# Fitting a Nanobody to a Greasy Helical Surface Edged with Lysine

## The chemical problem

The target is a CRO repressor-like DNA-binding protein from Clostridium, and the sequence shown may be only one of its domains. The binder is a nanobody, a single antibody domain that reaches its target mainly through three loops, CDR1, CDR2 and CDR3.

Target sequence: MREKRCLTPLGITCKKMMVEKSISQAELAKRVGTSSKYLDLIFHGDRTGKKYILRIIRELGIDSENIKENYSL

Starting binder sequence: QVQLVETGGGLVQPGGSLRLSCTASGFTFSSAYMTWYRQAPGKQRELVAVIFPNGDDTNYTDSVRGRFTISRDNTKNMVYLQMNSLKPEDTAVYYCNVLFSTSWGQGTQVTVSS

A model of the two together, with the target as the first chain:
């Protein structure tokens, strides 16, 4: 568990979107309702993240142009 | 180039059912997270459901949980949305998409009206 693991394709894509939207992993975790450590497990494929995936997609989503800035889940 | 074609919309009464289909191309479908969104008149497009690449894991927004079922057929590059117990509030144009794509299809209109 403490060994370094590569990011999954989901993890890579999510990290890219976090940079584009200037959202830190700690901030994403807060908005999504989980911990930064648990997000790390999801992005490295140790957890599916099924419970949180919709919230992650909403916060990082490609529809940022259609999403009002003051909304969160 | 990502292309998405949504079909299966229509006019139904409250409590009715519809099955939407989405044909996808321009990306590796079998490794993609696929989504359904909807957009009611005058409102923002909202995420409705997501299905993982393997087809086994899904999630839904609370307003449709238990009524809508997302599924996929990786051999046909298709995503589906089975909509049961439809309500007037479900009236919208429905769009499928691949995760984080900015390319959208024409969508398919679902109208739930008595």
């Amino acid at each position: 568990m403490r060994e370094k693991r590569c990011l999954t394709p989901l993890g890579i894509t999510c990290k890219k979107m976090m940079v584009e939207k200037s959202i830190s992993q700690a901030e994403l975790a807060k908005r999504v309702g989980t911990s930064s450590k648990y997000l790390d497990l999801i992005f490295h494929g140790d957890r599916t993240g099924k419970k949180y995936i919709l919230r992650i997609i909403r916060e990082l989503g490609i529809d940022s142009e259609n999403i009002k800035e003051n909304y969160s889940l | 180039q990502v292309q998405l074609v949504e079909t299966g919309g229509g006019l139904v009464q409250p409590g009715g059912s519809l099955r939407l289909s989405c044909t996808a191309s321009g990306f590796t479908f079998s490794s993609a997270y696929m989504t359904w969104y909807r957009q009611a008149p005058g409102k923002q497009r909202e995420l409705v459901a997501v299905i993982f690449p393997n087809g086994d894991d899904t999630n839904y927004t609370d307003s449709v949980r238990g009524r809508f079922t997302i599924s996929r057929d990786n051999t046909k590059n298709m995503v589906y949305l089975q909509m049961n117990s439809l309500k007037p509030e479900d009236t919208a144009v429905y769009y499928c998409n691949v995760l984080f794509s900015t390319s959208w299809g024409q969508g398919t209109q679902v109208t739930v009206s008595s």

Both chains are numbered sequentially from their first residue. The site combines two kinds of chemistry. Target residues Leu10, Ile53, Leu54, Ile57 and Leu60 offer a greasy helical surface, while Lys50 and Lys51 bring positive charge and exposed backbone to its edge. A binder must bury the first without leaving the second unsatisfied.

In the starting model, binder Phe100 in CDR3 fills a pocket lined by target Thr13, Cys14, Met17, Leu60 and Gly61. In CDR2, binder Val50 and Phe52 cover the helix around Ile53, while Asp57 and Asn59 address the lysines. Binder Tyr33, in CDR1, rests on Leu10.

Every structure and every verdict on binding here is computed, not measured, so whether any design really binds is unknown. Each round tests replacements on the baseline, the best design so far, and only those predicted to do better are carried forward.

## The CDR3 tip

The first round pairs p.Phe100Ile with p.Ser101Arg, both in CDR3. Predicted binding is reduced. Phe100 gives up its deep pocket, and Ile100 touches only target Pro9, Leu10 and Thr13. Arg101, where serine barely met Ile62, now lies against Leu73, and the whole pose shifts. Isoleucine is smaller than phenylalanine and lacks its flat ring, so it probably fills the pocket less well, though the arginine may share the blame.

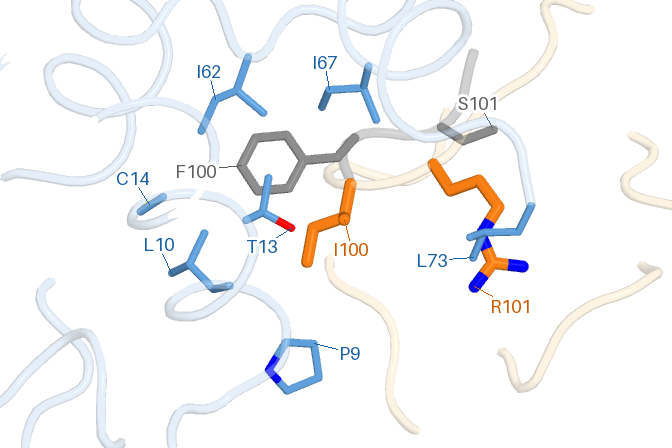
p.Phe100Ile and p.Ser101Arg near target Pro9, Leu10, Thr13, Cys14, Ile62, Ile67 and Leu73, with the old side chains gray, the new ones orange and the target blue. Only one of the repeated predictions is pictured each time, with dashes for its possible hydrogen bonds; the text follows the consensus of the predictions, so the two can differ.

## CDR2 beside the lysines

The next round joins p.Met34Leu in CDR1 to p.Asp57Gly in CDR2. The pair probably scores below the baseline, a less certain verdict than the last. Residue 34 has no steady target contact before or after. Asp57, however, forms a salt bridge with target Lys50, and glycine, with no side chain, keeps only a glancing touch. Losing that charge pairing is the likelier cost.

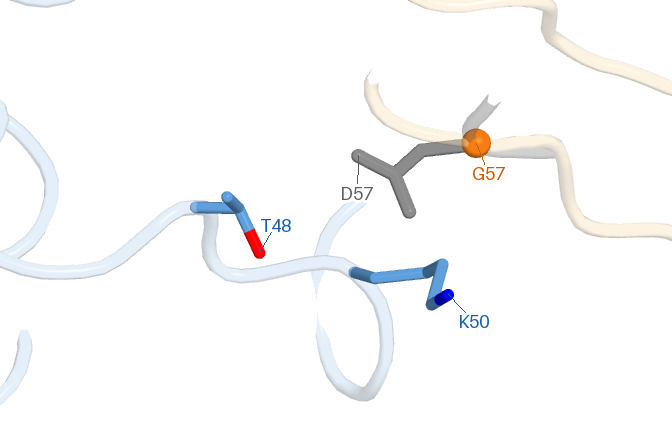
p.Asp57Gly beside target Thr48 and Lys50.

A single replacement follows at a neighboring CDR2 position, p.Asn59Arg. It is expected to hurt badly. Asn59 hydrogen-bonds through its side chain to the backbone of target Lys50 and Lys51 and also rests on Leu54. With arginine the model finds no arrangement it can trust, so new contacts cannot be read. A positive side chain facing two lysines plausibly invites repulsion.

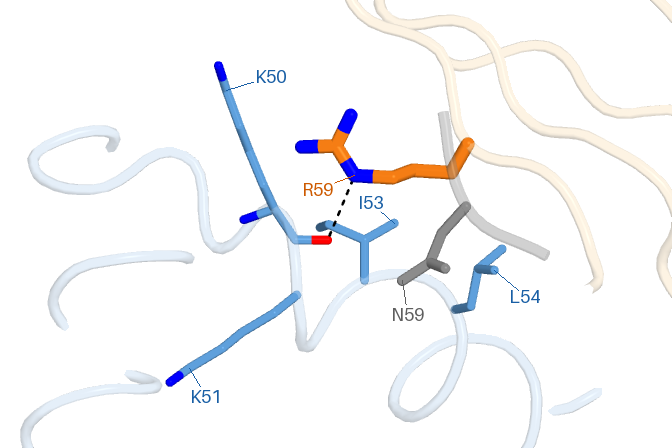
p.Asn59Arg near target Lys50, Lys51, Ile53 and Leu54.

The same position is then given a greasy side chain, p.Asn59Ile, together with p.Asn97Phe in CDR3. The predicted effect is strongly negative, and again no dependable pose emerges. Isoleucine cannot hydrogen-bond through its side chain, so the link to the lysine backbone should be lost. Asn97 has no steady contact in the baseline, and the effect of phenylalanine there cannot be separated out.

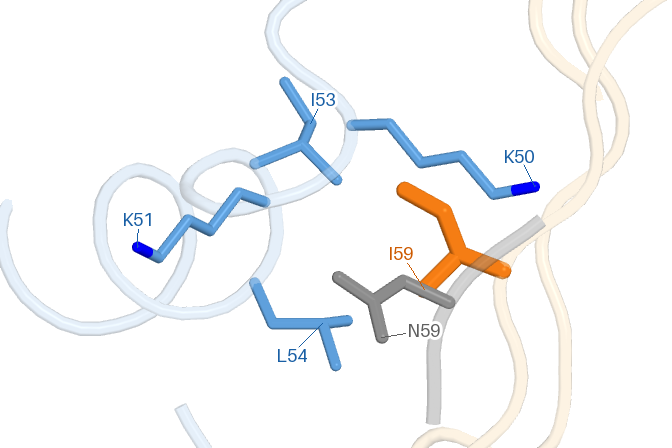
p.Asn59Ile near target Lys50, Lys51, Ile53 and Leu54.

Back at the salt bridge, p.Asp57Trp is tried with p.Asn97Met. Predicted binding falls far below the baseline, with no reliable pose to examine. Tryptophan is bulky and uncharged, so it cannot replace aspartate's ionic partnership with Lys50. Methionine at 97 remains a possible contributor.

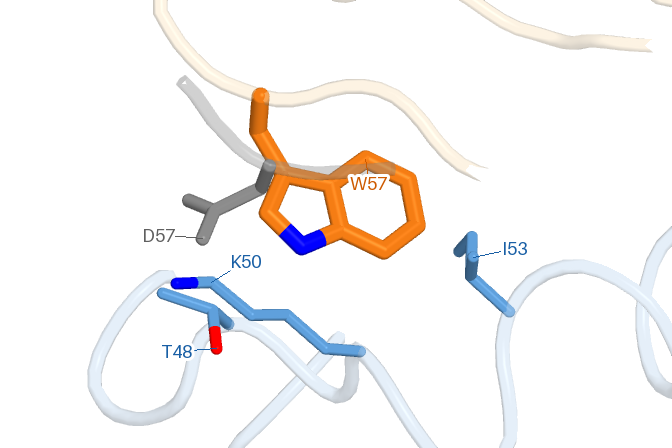
p.Asp57Trp near target Thr48, Lys50 and Ile53.

## CDR2 and CDR3 around the central helix

Two conservative replacements come next, p.Phe52Tyr in CDR2 and p.Leu99Ile in CDR3. Predicted binding is improved, and both enter the baseline. Tyr52 keeps phenylalanine's packing on target Thr48, Lys50 and Ile53 and adds side-chain hydrogen bonds to the backbone of Thr48 and Lys50. Residue 99 rests on Ile57 in either form. The tyrosine's added polar group is a reasonable explanation, but this round alone cannot divide the credit.

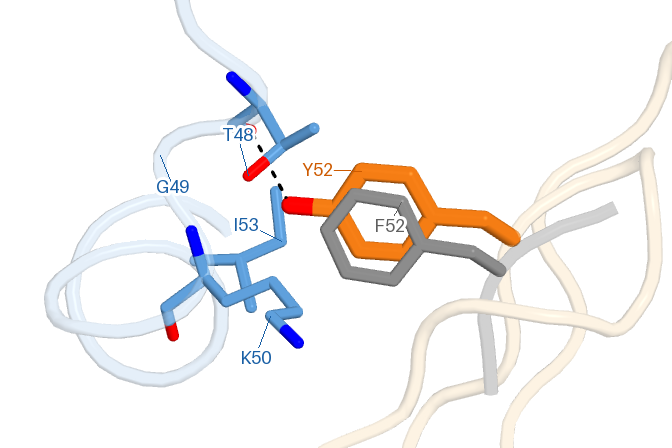
p.Phe52Tyr near target Thr48, Gly49, Lys50 and Ile53.

On this new baseline, p.Thr35Pro in CDR1 is combined with p.Ser103Arg in CDR3. The pair scores below it. Thr35 only grazes target Ile57, and proline loses even that. Residue 103 makes no steady contact in either form, yet nearby binder Trp104 loses its packing on Ile62. Proline's rigidity may disturb the loop, but the contacts do not settle which replacement matters.

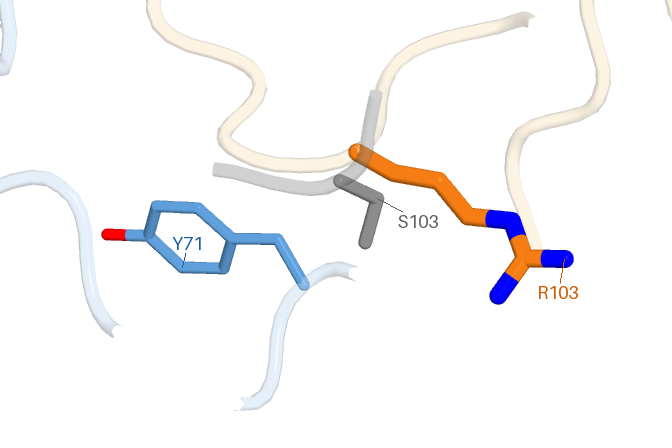
p.Ser103Arg near target Tyr71.

## CDR1 over Leu10

One CDR1 residue changes here, p.Tyr33His. It is expected to help, and His33 joins the baseline. Tyr33 rests on target Leu10; His33 does so too and also reaches Ile53. Binder Trp104 again lies away from Ile62, evidently a tolerable loss. The smaller aromatic ring may simply settle better between the two greasy residues.

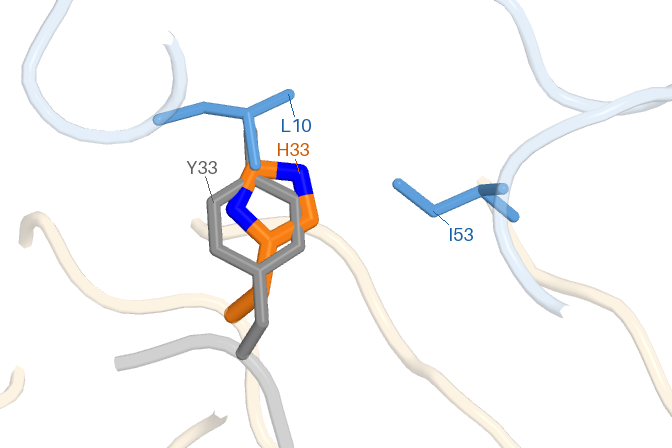
p.Tyr33His near target Leu10 and Ile53.

## The deep pocket and its CDR2 neighbors

Now p.Asn59Glu is paired with p.Phe100Met. Predicted binding is greatly reduced. Glu59 packs on target Lys50, Ile53 and Leu54 but loses asparagine's hydrogen bond to the Lys50 backbone. Met100 stays in the pocket while giving up Ile57 and Gly61. Binder Thr61 also loses its hydrogen bond to Arg58, and new contacts from Ile99 to Leu10 and Trp104 to Ile62 do not compensate. The lost polar links are a likely cost, though methionine's share is unclear.

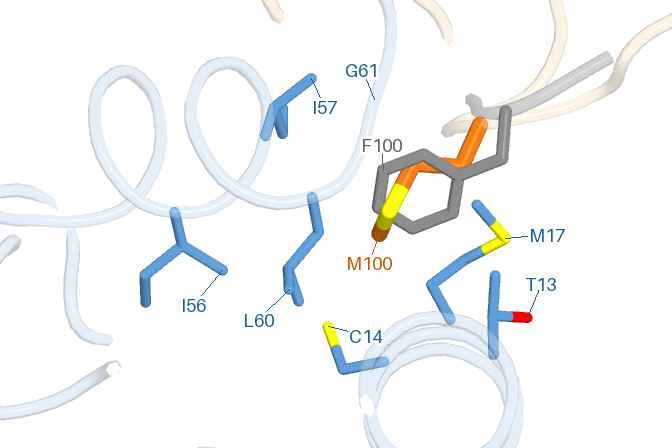
p.Phe100Met near target Thr13, Cys14, Met17, Ile56, Ile57, Leu60 and Gly61.

Another round couples p.Tyr52Asn with p.Phe100Leu. The predicted effect is strongly negative, and the binder adopts a different pose. Asn52 hydrogen-bonds to the backbone of target Gly45 instead of Thr48 and Lys50, while Leu100 touches Leu10, Thr13, Ile57 and Ile62 rather than the deeper pocket. Both new side chains are smaller and non-aromatic, which probably weakens both anchors.

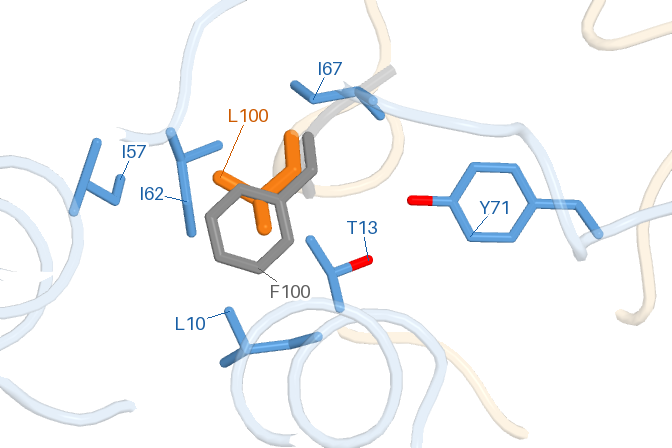
p.Phe100Leu near target Leu10, Thr13, Ile57, Ile62, Ile67 and Tyr71, with the old binder laid onto the new pose.

Aromaticity is kept in the following round, which pairs p.Ser31Arg in CDR1 with p.Phe100Tyr. It still scores far below the baseline. Residue 31 merely brushes target Pro9 either way. Tyr100 moves to Pro9, Thr13 and Asn70, abandoning most of the pocket, and the shifted pose costs Val50 its contacts with Ile53 and Ile57. Tyrosine's hydroxyl is probably unwelcome in so greasy a space.

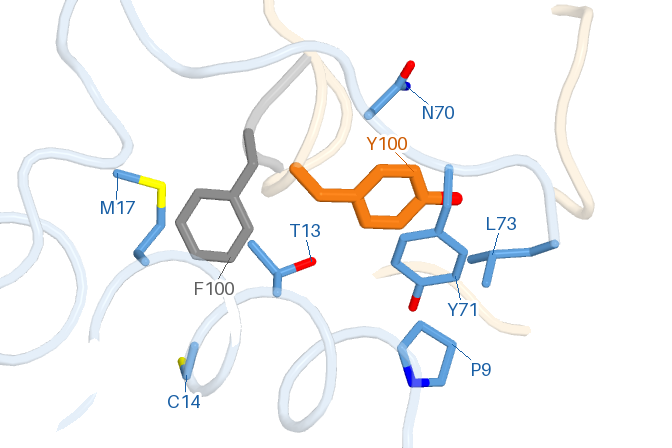
p.Phe100Tyr near target Pro9, Thr13, Cys14, Met17, Asn70, Tyr71 and Leu73.

The smallest change of size comes alone in CDR2, p.Val50Ile. It is expected to hurt badly. Val50 packs on target Ile53, Leu54 and Ile57; Ile50 keeps the first two but loses Ile57 as the pose shifts. Since both side chains are greasy, the likely problem is fit: there seems to be little room for the extra carbon.

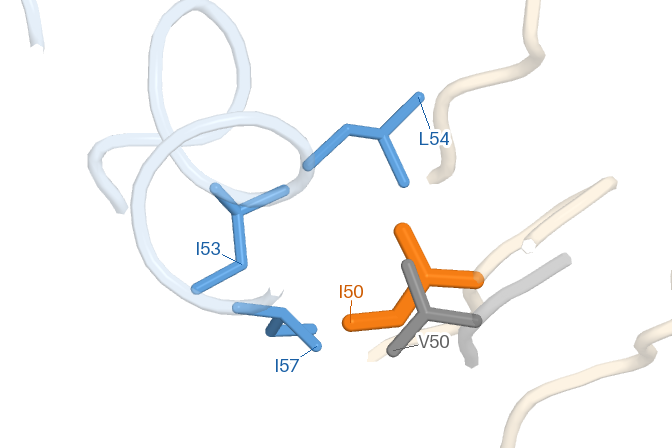
p.Val50Ile near target Ile53, Leu54 and Ile57.

An acidic side chain is then placed at position 52, p.Tyr52Glu, again with p.Phe100Leu. Predicted binding is far worse, and the model offers no trustworthy pose. Glutamate's charge might seem suited to Lys50, but it lacks the aromatic ring that packs there in the baseline. Leucine at 100 confounds the result.

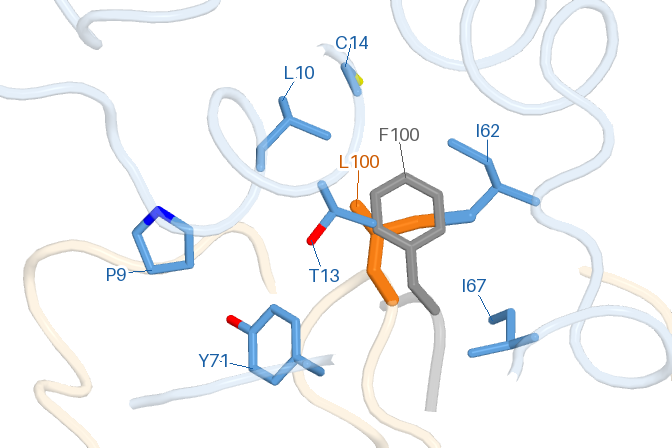
p.Phe100Leu near target Pro9, Leu10, Thr13, Cys14, Ile62, Ile67 and Tyr71.

## The outer edge of CDR1 and CDR2

Two peripheral replacements, p.Ser31Thr and p.Asp56Arg, are made together. Predicted binding is improved, and both are carried forward. Yet Thr31 grazes target Pro9 just as serine does, and residue 56 has no steady contact before or after. The listed contacts do not explain the gain.

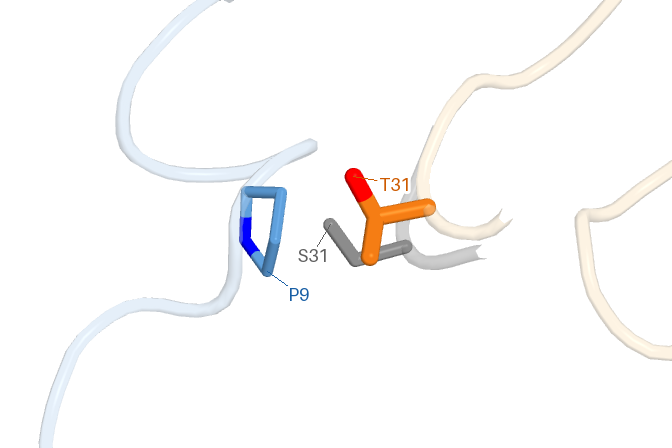
p.Ser31Thr near target Pro9.

## CDR2 at the Thr48–Lys50 turn

With the updated baseline, p.Tyr52Asn is tested by itself. It scores far below. The side chain again turns to the target backbone elsewhere, at Gly45 and Asp46, and the pose changes. Asparagine can hydrogen-bond but has no ring to pack on Thr48, Lys50 and Ile53, which probably matters. No partner replacement is needed to produce this loss.

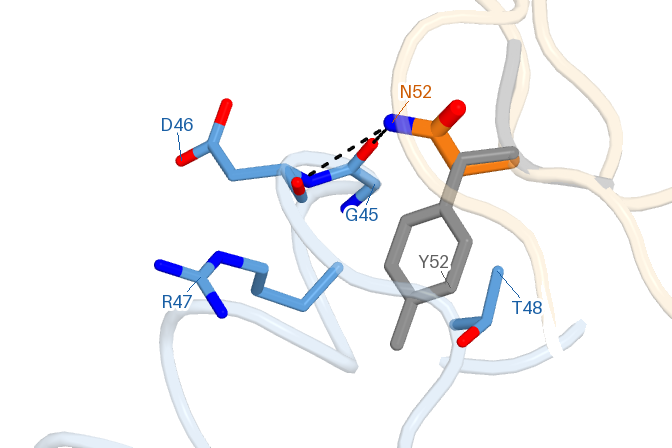
p.Tyr52Asn near target Gly45, Asp46, Arg47 and Thr48, with the old binder laid onto the new pose.

Next, p.Tyr52Met accompanies p.Asn59Asp. The predicted effect is strongly negative. Met52 preserves the packing on Thr48, Lys50 and Ile53 but not the hydrogen bonds. Asp59 still touches Leu54 but loses the bond to the Lys50 backbone. Packing without these polar links appears insufficient, although the two losses cannot be weighed separately.

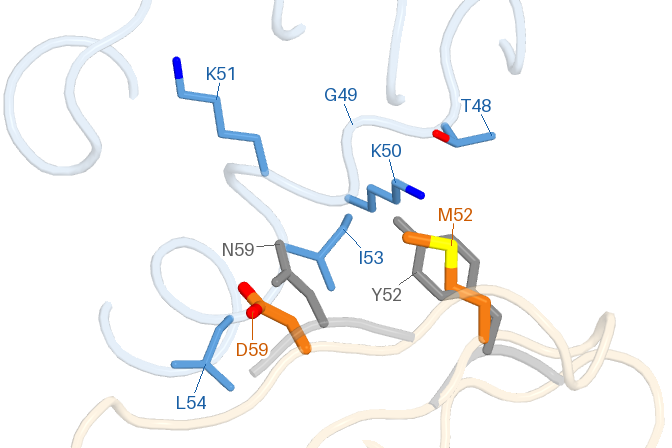
p.Tyr52Met and p.Asn59Asp near target Thr48, Gly49, Lys50, Lys51, Ile53 and Leu54.

The following round restores two starting residues, p.His33Tyr and p.Tyr52Phe. Predicted binding is reduced. Tyr33 touches Leu10 and Ile53 just as histidine does, whereas Phe52 keeps its packing but loses the hydrogen bonds to Thr48 and Lys50. That missing polar contribution is the clearest difference, though both reversals may count.

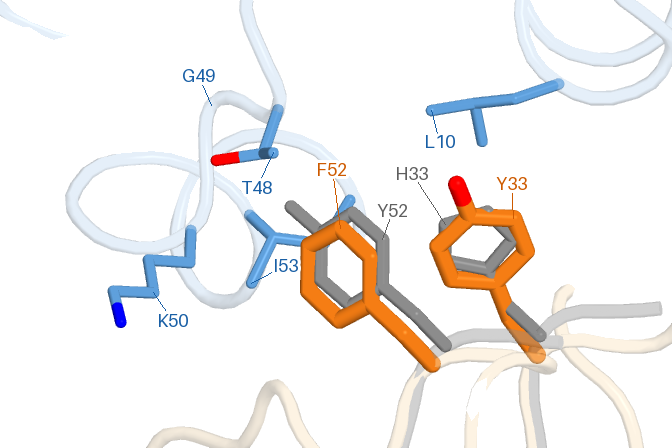
p.Tyr52Phe and p.His33Tyr near target Leu10, Thr48, Gly49, Lys50 and Ile53.

## CDR1 beside Pro9

A lone trim follows, p.Thr31Ala. Predicted binding is essentially unchanged, so the baseline keeps threonine. Alanine brushes target Pro9 as lightly as threonine does, and a side chain with so little contact probably has little to lose.

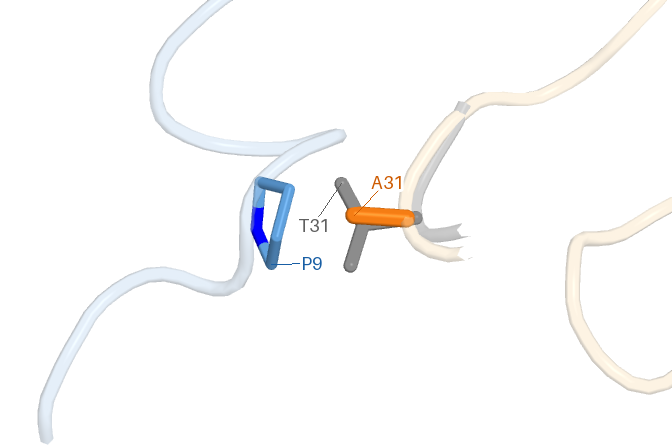
p.Thr31Ala near target Pro9.

## CDR2 once more

Here p.Tyr52Phe returns with a different partner, p.Pro53Ser. The pair is expected to hurt badly. Phe52 again packs without hydrogen bonds, residue 53 has no steady contact in either form, and the pose shifts even as binder Thr102 gains a hydrogen bond to target Asn70. Serine is more flexible than proline, which may loosen the loop, but the separate contributions remain unknown.

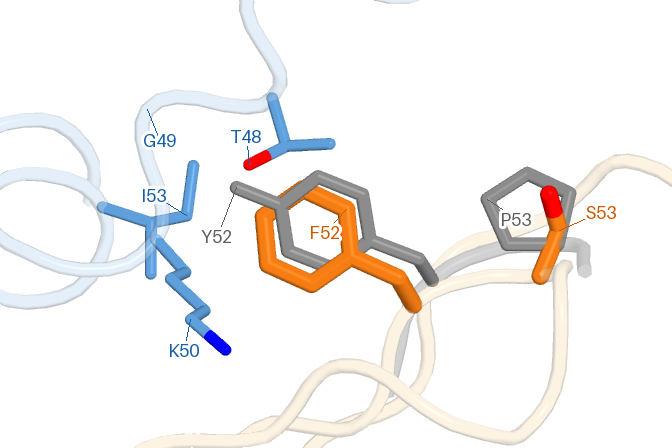
p.Tyr52Phe and p.Pro53Ser near target Thr48, Gly49, Lys50 and Ile53.

The best design is therefore the baseline that carries Thr31, His33, Tyr52, Arg56 and Ile99. It is predicted to bind far better than the starting design, with a confidently modelled interface.

Final binder sequence: QVQLVETGGGLVQPGGSLRLSCTASGFTFSTAHMTWYRQAPGKQRELVAVIYPNGRDTNYTDSVRGRFTISRDNTKNMVYLQMNSLKPEDTAVYYCNVIFSTSWGQGTQVTVSS

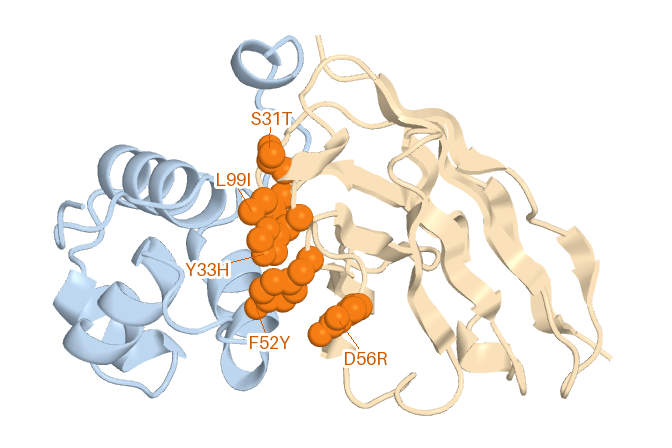
The whole final complex, with the target pale blue, the binder pale orange and the side chains that differ from the start shown as orange spheres.

## What this site asks of a binder

The predictions favor a binder that fills the greasy surface precisely and satisfies the lysine edge with polar groups. At position 100, they favor phenylalanine in the pocket around Thr13, Cys14, Met17 and Leu60. Isoleucine, methionine, leucine and tyrosine all appear in losing rounds, though always with a partner replacement. Position 50 wants a compact greasy side chain: valine fits, and isoleucine alone is predicted to be much worse.

Position 52 calls for an aromatic ring that can also hydrogen-bond, as tyrosine does. Asparagine fails there by itself in the predictions; the cases against phenylalanine, methionine and glutamate are consistent but shared with other changes. Position 59 favors asparagine, whose side chain bonds to the Lys50 backbone. Arginine alone is strongly disfavored, and isoleucine, glutamate and aspartate fare no better in combination. Position 57 appears to want aspartate's negative charge opposite Lys50, a lesson drawn only from paired replacements.

At position 33, histidine over Leu10 and Ile53 is favored over tyrosine. Position 31 is more forgiving, since threonine and alanine score about the same. That hints that Arg56 may matter more than Thr31 in their shared gain, but no round tests it alone and no contact explains it. The predictions thus advise against shrinking the aromatic anchors, enlarging Val50, or trading the polar groups beside the lysines for greasy or positively charged ones.